# Mutating a minibinder against Endonuclease III

The target is Endonuclease III from Leptospiraceae, possibly a single domain of it.

Target sequence: MSDRSSDIEYSEIIFKRLRNYFGKIECPLYFTKDYELAVAAILSDQCTDERVNSVTKELFEKYPTLDSFAKANLGDLEELIFPTGFFRDKAKLIKSIAQKILSDYNGKLPDTLIELTSLPGIDRKTANMLLNEVFNRSEGISVDAHVKRISNKLGLTTENLPENIEYDLMEKVDKKYWLRFSLYLTYLGRKHCKANRTECENCPLNDICPSSNLIK

Starting binder sequence: QEELKQAVKDFMDEYADDPNALKLLFDLQYEADEKLKAQGLSDEKYDRLAAERMQEIMAFVREQVAQ

In silico complex, binder last:
């Protein structure tokens, strides 16, 4: 059993190596105002970030305030957001989220995970992105299939349930790294440490990973 | 529409590790939607054909990846 101080040092080395390797993670969705990121996130559902950004360029010029979204004509919204797909539902969600922020939160995006997930069209993953990008906060470590696989390979957890994996990671990773730690593990899982193929010779962690076929 | 949304979500979860497959899906979906929009269809007919096209596109992408 490793102690907590040793685990924090290990996870910090992992984080810094992945950051050097993949570069700084920037929000892929364009926004300048807090509610704009929420709108962009609704549009990004089942859509590429590049297409969302092309749509929001005009959309945010036409609807420059939260109030303008709340009062928007659904047909006009649908026409502008058409390229993102599922545009009738997305238009309804955009209008609904704007109205709820105005009515329940005095026109300011709320800053807790519980309040954010209560907003139309906002799931836990999006709520964590909003907390990080708008409020510079992180409330947990998202565990997807890549994070589960790679955190096990790195020896950071032996658990199988996402809740238990998250708990282990939160004890071993400094809180300031939580959001981006999971993102970097996902990137690594997409590139060098896939479920059906590992490329340890190209992995930036190959000399410290206990599962590396290059360590012996 | 809820059945279609679930099918697309299941596809995205299935191909989460394959960004090229996801890009192909959404590029083909946009192309099909533009062609349907150009036909001036009623909302009901548009929605039905768009759903049919999306199902065909998902099947096509599954076949391309399986090769």
């Amino acid at each position: 059993m490793s102690d907590r101080s040793s685990d924090i040092e290990y996870s910090e080395i992992i984080f810094k190596r992945l950051r050097n390797y993949f570069g700084k993670i920037e929000c892929p969705l364009y926004f300048t105002k807090d509610y704009e990121l929420a709108v962009a996130a609704i549009l990004s559902d089942q859509c590429t970030d590049e297409r969302v950004n092309s749509v929001t360029k005009e959309l945010f010029e036409k609807y420059p305030t939260l109030d303008s979204f709340a009062k928007a004509n659904l047909g006009d919204l649908e026409e502008l957001i058409f390229p993102t797909g599922f545009f009738r539902d997305k238009a309804k969600l955009i209008k609904s989220i704007a109205q709820k922020i105005l009515s329940d939160y005095n026109g300011k995006l709320p800053d807790t995970l519980i309040e954010l997930t209560s907003l139309p069209g906002i799931d836990r993953k999006t709520a964590n992105m909003l907390l990080n990008e708008v409020f510079n906060r992180s409330e947990g470590i998202s565990v997807d299939a890549h994070v589960k696989r790679i955190s096990n390979k790195l020896g950071l957890t032996t658990e199988n349930l996402p809740e238990n994996i998250e708990y282990d990671l939160m004890e071993k990773v400094d809180k300031k790294y939580w959001l981006r730690f999971s993102l970097y593990l996902t990137y690594l899982g997409r590139k060098h440490c896939k479920a059906n193929r590992t490329e340890c010779e190209n992995c930036p962690l190959n000399d410290i990973c206990p599962s590396s076929n290059l360590i012996k | 529409q809820e059945e279609l949304k679930q099918a697309v979500k299941d596809f995205m979860d299935e191909y989460a590790d394959d960004p090229n497959a996801l890009k192909l899906l959404f590029d083909l979906q946009y192309e099909a939607d533009e062609k349907l929009k150009a036909q001036g269809l009623s909302d009901e007919k548009y929605d039905r054909l768009a759903a049919e096209r999306m199902q065909e596109i998902m099947a096509f992408v599954r076949e391309q990846v399986a090769q």

Every structure and outcome here is a computed prediction, with nothing measured at the bench.

1. Is the predicted effect of K5Q/D27L on affinity positive, negative, or null? Negative, and strongly so. In the starting design, binder Lys5 on helix 1 lies against target Phe86 and forms a salt bridge with target Asp89, while binder Asp27 on helix 2 pairs with target Arg51. Glutamine and leucine remove both charges, and the mutant cannot be placed on the target with any certainty. The lost ion pairs are a likely cause, though this mutant cannot divide the blame between them. The starting design remains the incumbent, our best so far.

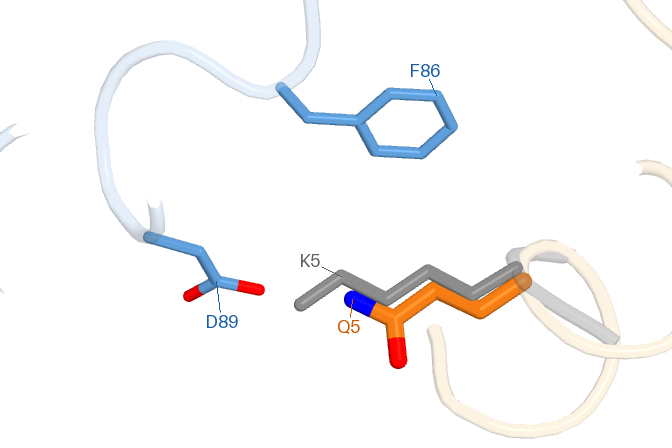
K5Q near target Phe86 and Asp89, with the mutant laid onto the earlier pose, the old side chain in gray, the new one in orange and target residues in blue. The close-ups each come from a single predicted structure, whose polar contacts are dashed; the text follows the consensus of the predictions, so the two can differ.

2. What would you expect E34K to do to the strength of binding, if anything? Probably strengthen it, and by a large predicted margin. Binder Glu34 on helix 2 rests against target Phe82, whereas the lysine only grazes that ring, so the contacts do not explain the gain. One possibility is that reversing the charge suits a stretch of the target that includes the acidic Glu79, although no salt bridge from binder Lys34 appears. This mutant becomes the incumbent, and E34K is carried forward.

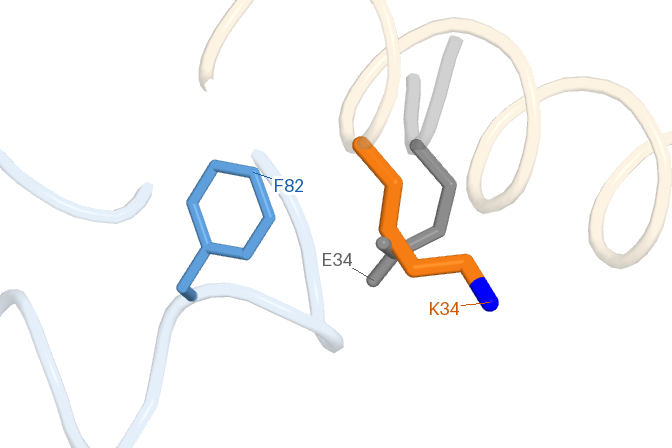
E34K beside target Phe82.

3. Does V8L weaken or strengthen the binder's modelled grip on the target? It weakens it. Binder Val8 on helix 1 sits against target Gln46, and leucine keeps that contact while also reaching target Phe86. Touching more of the target need not mean fitting it better. Binder Leu4 and Lys5 already lie against that ring, and the longer side chain may crowd them. The incumbent keeps Val8.

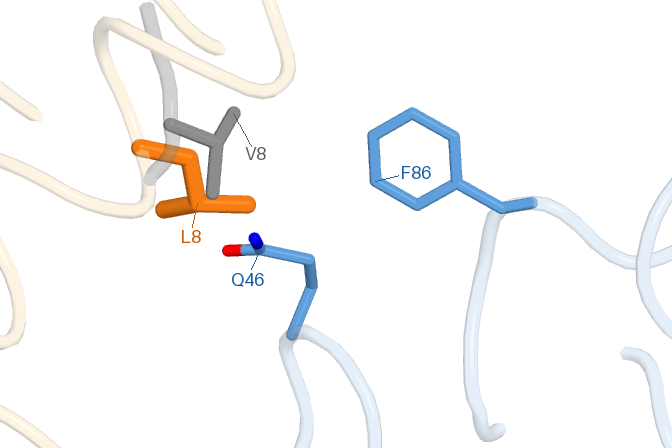
V8L with target Gln46 and Phe86.

4. Up, down, or flat: where does predicted binding go after Y30W/K34I? Down. Binder Tyr30 lies across target Phe82 and Pro83, and tryptophan retains both while adding target Arg51. At binder position 34, isoleucine gives up the lysine's faint touch on target Phe82 and finds no lasting partner. The bulkier ring may fit less well, or the positive charge may be missed, but the two effects cannot be separated here. Neither mutation is kept.

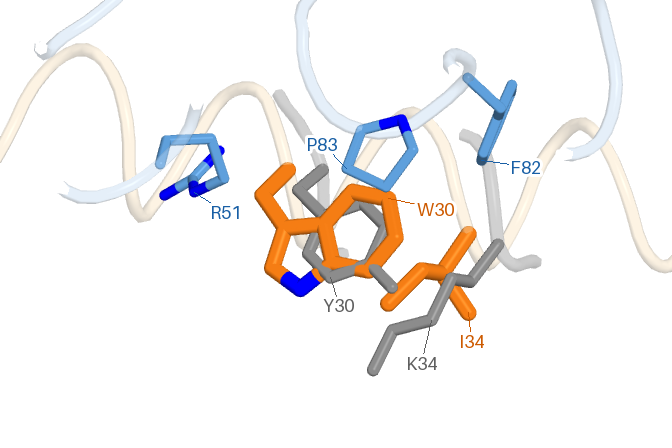
Y30W/K34I with target Arg51, Phe82 and Pro83.

5. Does K5M make the binder bind the target better? No, it is predicted to bind far worse. Methionine still leans on target Phe86, much as the hydrocarbon stem of binder Lys5 does, but it has no charged tip to offer target Asp89. Since this mutation comes alone and the nonpolar contact survives, the result points to the salt bridge as a major part of what the lysine contributes. The incumbent stands.

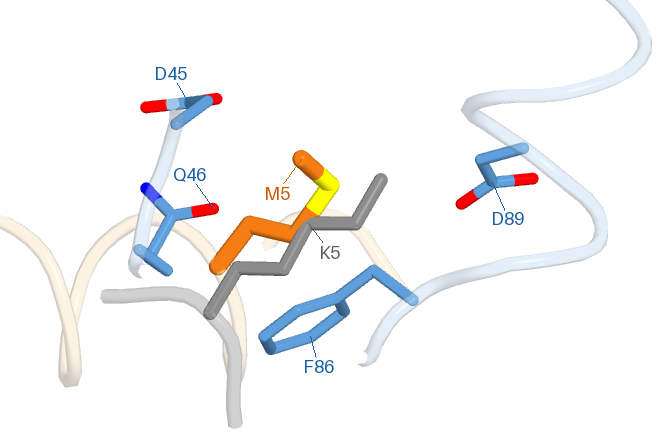
K5M among target Asp45, Gln46, Phe86 and Asp89.

6. Does M12K/D47W cost us anything in binding? Yes, a great deal of predicted binding is lost. Binder Met12 rests on target Gln46, while its lysine replacement hydrogen-bonds to the backbone of target Cys47. On helix 3, binder Asp47 pairs with target Arg88, while tryptophan instead meets target Phe86 and hydrogen-bonds to target Asp89. The whole binder shifts: its Lys5 leaves target Phe86 and Asp89 for target Asp45, and its Lys9 comes close to the like charge of target Lys125. This rearrangement plausibly accounts for the loss, whichever mutation drives it, and both are dropped.

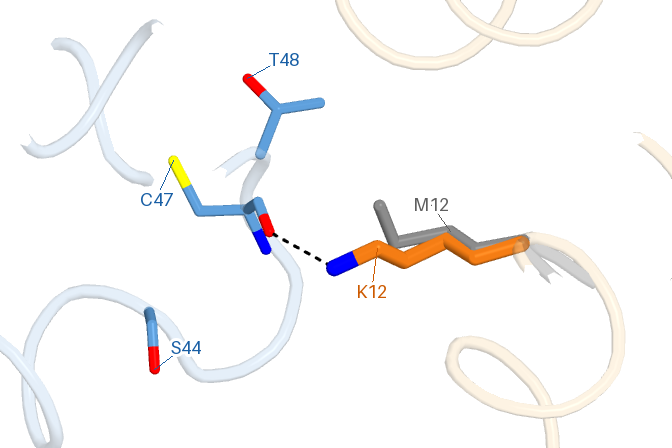
M12K near target Ser44, Cys47 and Thr48, with the old binder laid onto the new pose.

7. Is the computed effect of K5R on affinity positive, negative, or null? Negative, by a wide margin. Arginine preserves the charge of binder Lys5 and its contact with target Phe86, but its salt bridge goes to target Asp45 in place of Asp89, and it adds a backbone hydrogen bond with target Gln46. Positive charge alone is evidently not enough. Lysine's length and compact tip seem suited to reaching target Asp89, a pairing that neither methionine nor arginine reproduces. The incumbent keeps Lys5.

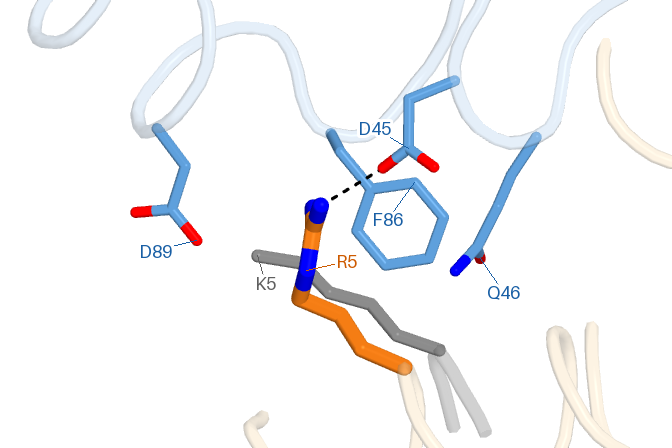
K5R with target Asp45, Gln46, Phe86 and Asp89.

8. What should we expect L4W/K37F to do to binding strength? Probably weaken it, and the predicted drop is large. Tryptophan at binder position 4 touches target Phe86 just as leucine does. At binder position 37, lysine lies against target Phe82, but phenylalanine goes to target Phe87, and elsewhere binder Phe26 loses touch with target Thr48. The added rings may disturb how the helices sit, though neither can be singled out. The incumbent is unchanged.

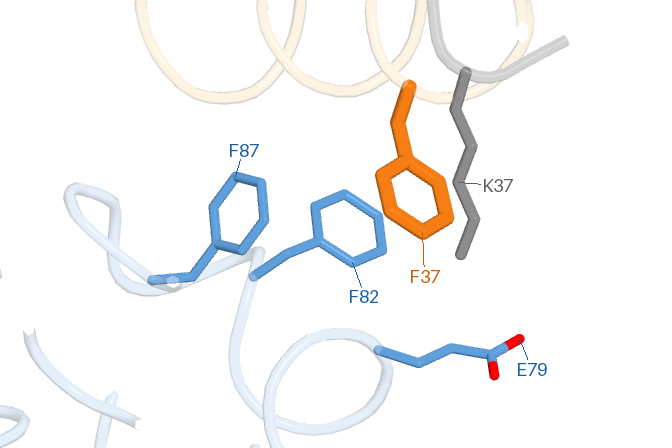
K37F with target Glu79, Phe82 and Phe87.

9. Does K9Q/F26V loosen or tighten the predicted grip? It tightens it. Binder Lys9 only brushes target Gln46, whereas glutamine makes a hydrogen bond to it. Binder Phe26 covers target Gln46, Cys47 and Thr48; the smaller valine keeps the last two, releases Gln46 and picks up target Arg51. A neutral amide and a compact hydrophobic group may suit this largely polar target loop, but either mutation could be responsible. Both join E34K in the new incumbent.

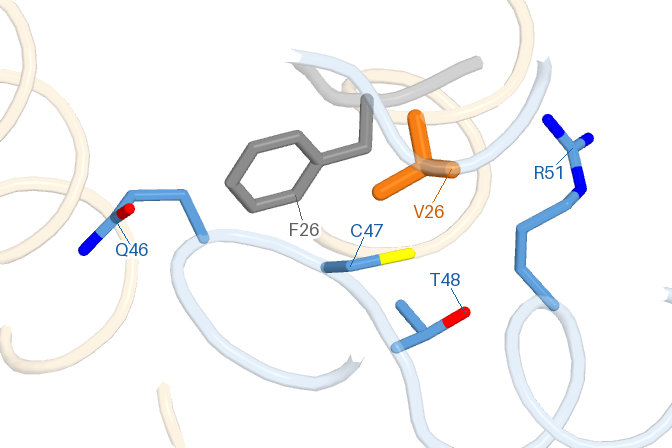
F26V with target Gln46, Cys47, Thr48 and Arg51.

10. Up, down, or flat: modelled binding after K37I? Flat. In the present incumbent, binder Lys37 forms a salt bridge with target Glu79 and rests against target Phe82. Isoleucine keeps only the contact with the ring. Either this ion pair is worth little, as is common for those exposed to water, or the more hydrophobic side chain makes up for it. With no clear gain, the incumbent keeps Lys37.

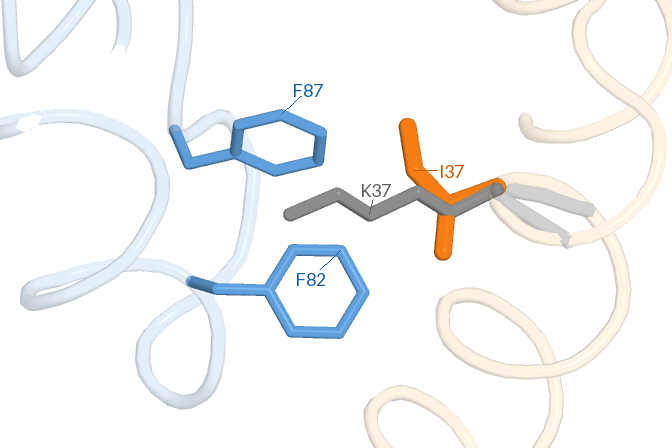
K37I near target Phe82 and Phe87, with the old binder laid onto the new pose.

11. Does K37I/Y46F make the binder hold the target better? No, predicted binding stays about the same. Isoleucine at binder position 37 again loses the bridge to target Glu79 and stays against target Phe82. On helix 3, binder Tyr46 meets target Phe87, and phenylalanine does likewise. Set beside K37I alone, this suggests that the tyrosine hydroxyl adds little and that the ring suffices for the contact. Neither mutation is adopted.

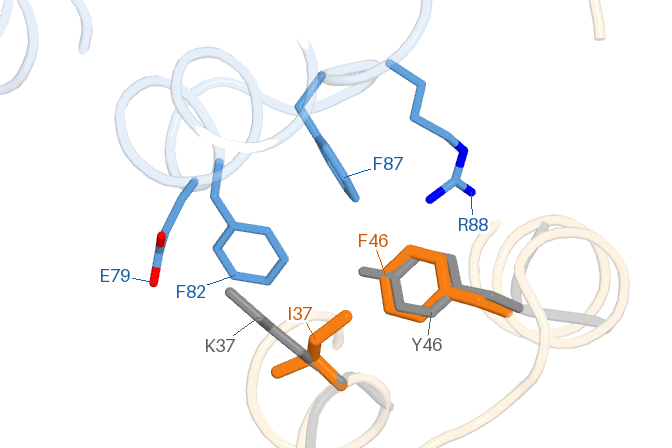
K37I/Y46F with target Glu79, Phe82, Phe87 and Arg88.

12. Does L4I cost us anything at the interface? No cost; predicted binding holds. Binder Leu4 sits against target Phe86, and isoleucine, equal in size but differently branched, keeps that contact. This spot appears to tolerate a modest change in the shape of an aliphatic side chain. Nothing is clearly gained either, so the incumbent keeps Leu4.

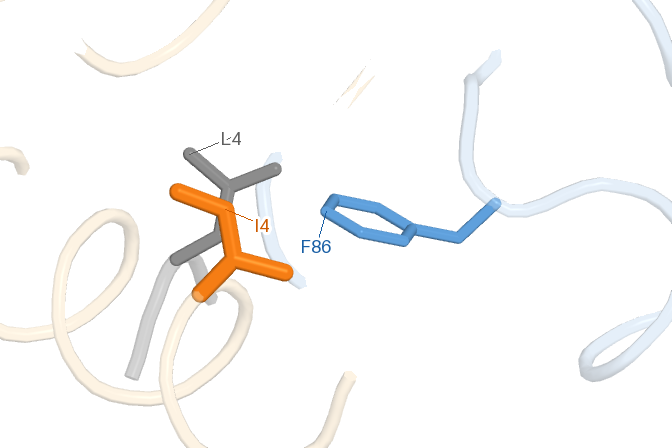
L4I beside target Phe86.

13. Is the expected effect of K5M/Q64V on affinity positive, negative, or null? Sharply negative. In the incumbent, binder Lys5 engages target Phe86 and Asp89, while binder Gln64 on helix 3 has no consistent contact with the target. The mutant yields no trustworthy bound arrangement, so its contacts cannot be read. K5M is the likelier culprit, being very damaging alone in the previous incumbent, although a contribution from Q64V cannot be excluded. Both are discarded.

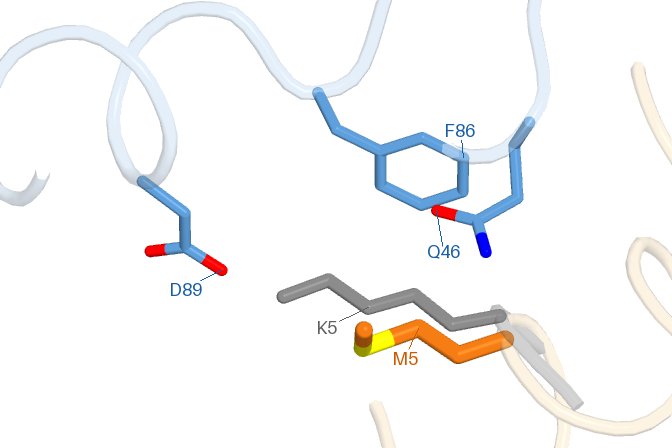
K5M near target Gln46, Phe86 and Asp89, with the mutant laid onto the earlier pose.

14. What, if anything, would you expect K5S/K37H to do to binding? Probably weaken it, severely according to the prediction. Serine at binder position 5 trades the lysine's hold on target Phe86 and Asp89 for hydrogen bonding with target Gln46. Histidine at binder position 37 stays on target Phe82 without bridging to target Glu79. Along helix 1, binder Leu4 also loses target Phe86, and binder Met12 loses target Cys47. Because K37I gives up the same bridge without evident harm, suspicion falls mainly on K5S, though it is not tested alone. The incumbent stays.

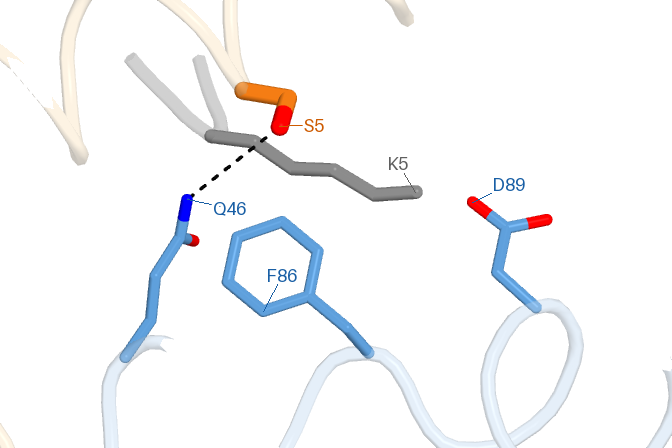
K5S with target Gln46, Phe86 and Asp89.

15. Does E2K/L49K weaken or strengthen the computed grip on the target? Neither; it is essentially unchanged. Binder Glu2 sits near the like charge of target Asp89, and lysine removes that apparent repulsion without forming a lasting contact of its own. Binder position 49 on helix 3 has no regular target partner as either leucine or lysine. Charges near the end of a chain are often mobile and screened by water, which may be why relieving this one brings no visible benefit. Neither mutation is carried forward.

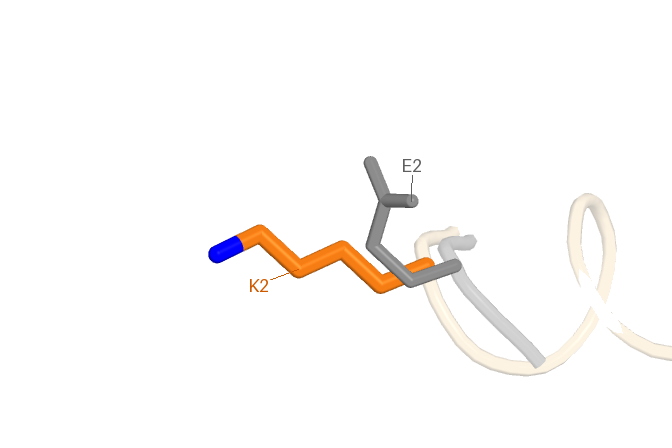
E2K, with no target residue close enough to be drawn.

16. Up, down, or flat: predicted binding after Q29H? Down, a long way. Binder Gln29 on helix 2 only skims target Phe82, Pro83, Thr84 and Gly85, yet with histidine there the binder has no reliable placement. Such light contacts do not by themselves explain so large a loss. Perhaps the space beside this stretch of the target admits a flexible amide but not a rigid ring. The incumbent keeps Gln29.

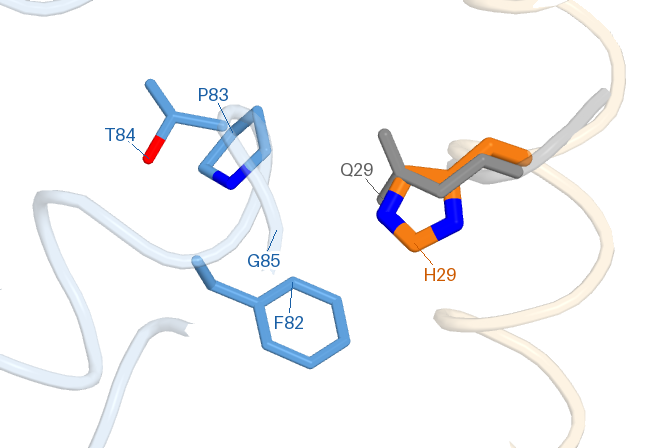
Q29H near target Phe82, Pro83, Thr84 and Gly85, with the mutant laid onto the earlier pose.

17. Does Q29S improve binding to the target? No, the mutant is predicted to bind worse, though the loss is smaller than with histidine. Serine is short, and the glancing contacts of binder Gln29 with target Phe82 through Gly85 fall away. Taken together, the two substitutions suggest that glutamine has both the reach and the flexibility for this spot, although a role in shaping the binder itself is also possible. The incumbent is retained.

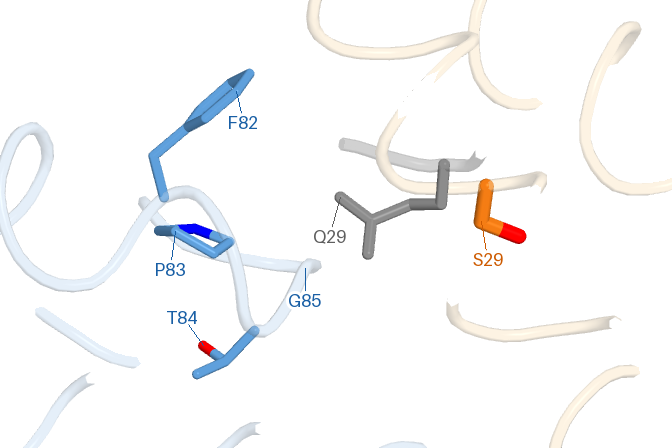
Q29S with target Phe82, Pro83, Thr84 and Gly85.

18. Does M12Y/D33M cost us any binding? Yes, the predicted loss is large. Binder Met12 lies against target Gln46 and Cys47; tyrosine keeps both contacts and hydrogen-bonds to their backbone. Binder position 33 touches target Phe82 as either aspartate or methionine, and binder Lys5 gains a backbone hydrogen bond with target Gln46. These contacts look richer and do not explain the decline. Both mutants that replace binder Met12 fare badly, but each carries another mutation, so its importance is only suggested. Neither change is kept.

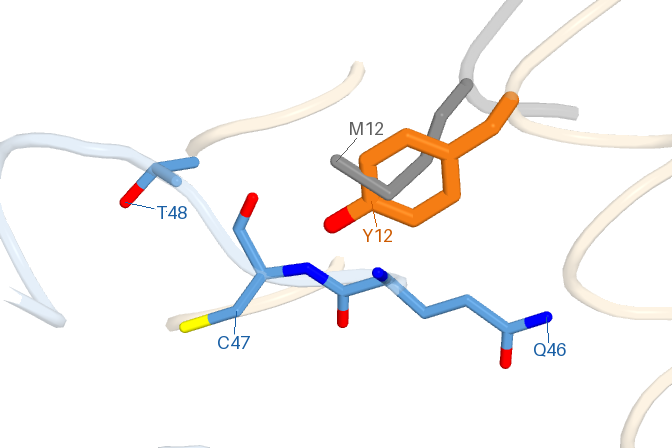
M12Y with target Gln46, Cys47 and Thr48.

The best design overall is mutant 9, which carries K9Q/F26V/E34K and is predicted to bind far better than the starting design.

Final binder sequence: QEELKQAVQDFMDEYADDPNALKLLVDLQYEADKKLKAQGLSDEKYDRLAAERMQEIMAFVREQVAQ

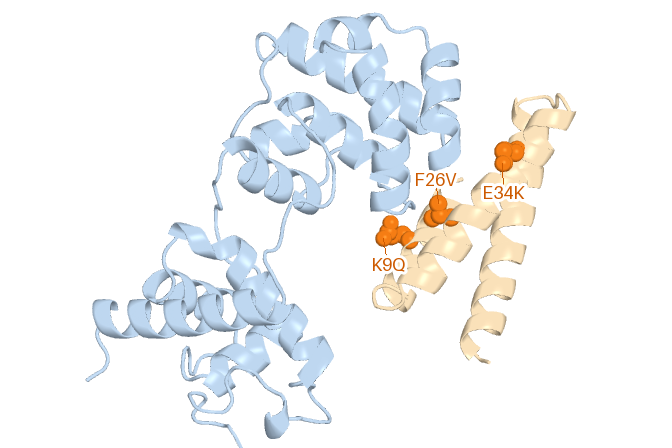
The whole final complex, with the target in pale blue, the binder in pale orange and the side chains of K9Q/F26V/E34K as orange spheres.

So what does this target want from a binder? The predictions most clearly favor lysine at binder position 5, lying along target Phe86 and pairing with target Asp89. Around it on helix 1, they favor leucine or isoleucine at position 4 and the small valine at position 8. The target loop from Gln46 to Thr48 is best met by a hydrogen-bonding glutamine at binder position 9 together with a compact valine at 26, with methionine retained at 12.

On helix 2, the predictions favor binder Gln29 and Tyr30 beside target Phe82 and Pro83, and strongly prefer lysine to glutamate at position 34. The best design also pairs binder Asp27 with target Arg51, and binder Asp43 and Asp47 with target Arg88, although none of these acids is tested alone. There is some freedom at binder position 37, where isoleucine serves about as well as lysine, and at 46, where tyrosine or phenylalanine can meet target Phe87.

The predictions argue against replacing binder Lys5, even with arginine, against histidine or serine at position 29, and against enlarging Val8 to leucine. Every mutant that brings a new or larger aromatic ring to the interface also fares worse, though usually in company with another mutation. On this surface they favor modest side chains and a well-placed charge over added bulk, even when that bulk touches more of the target.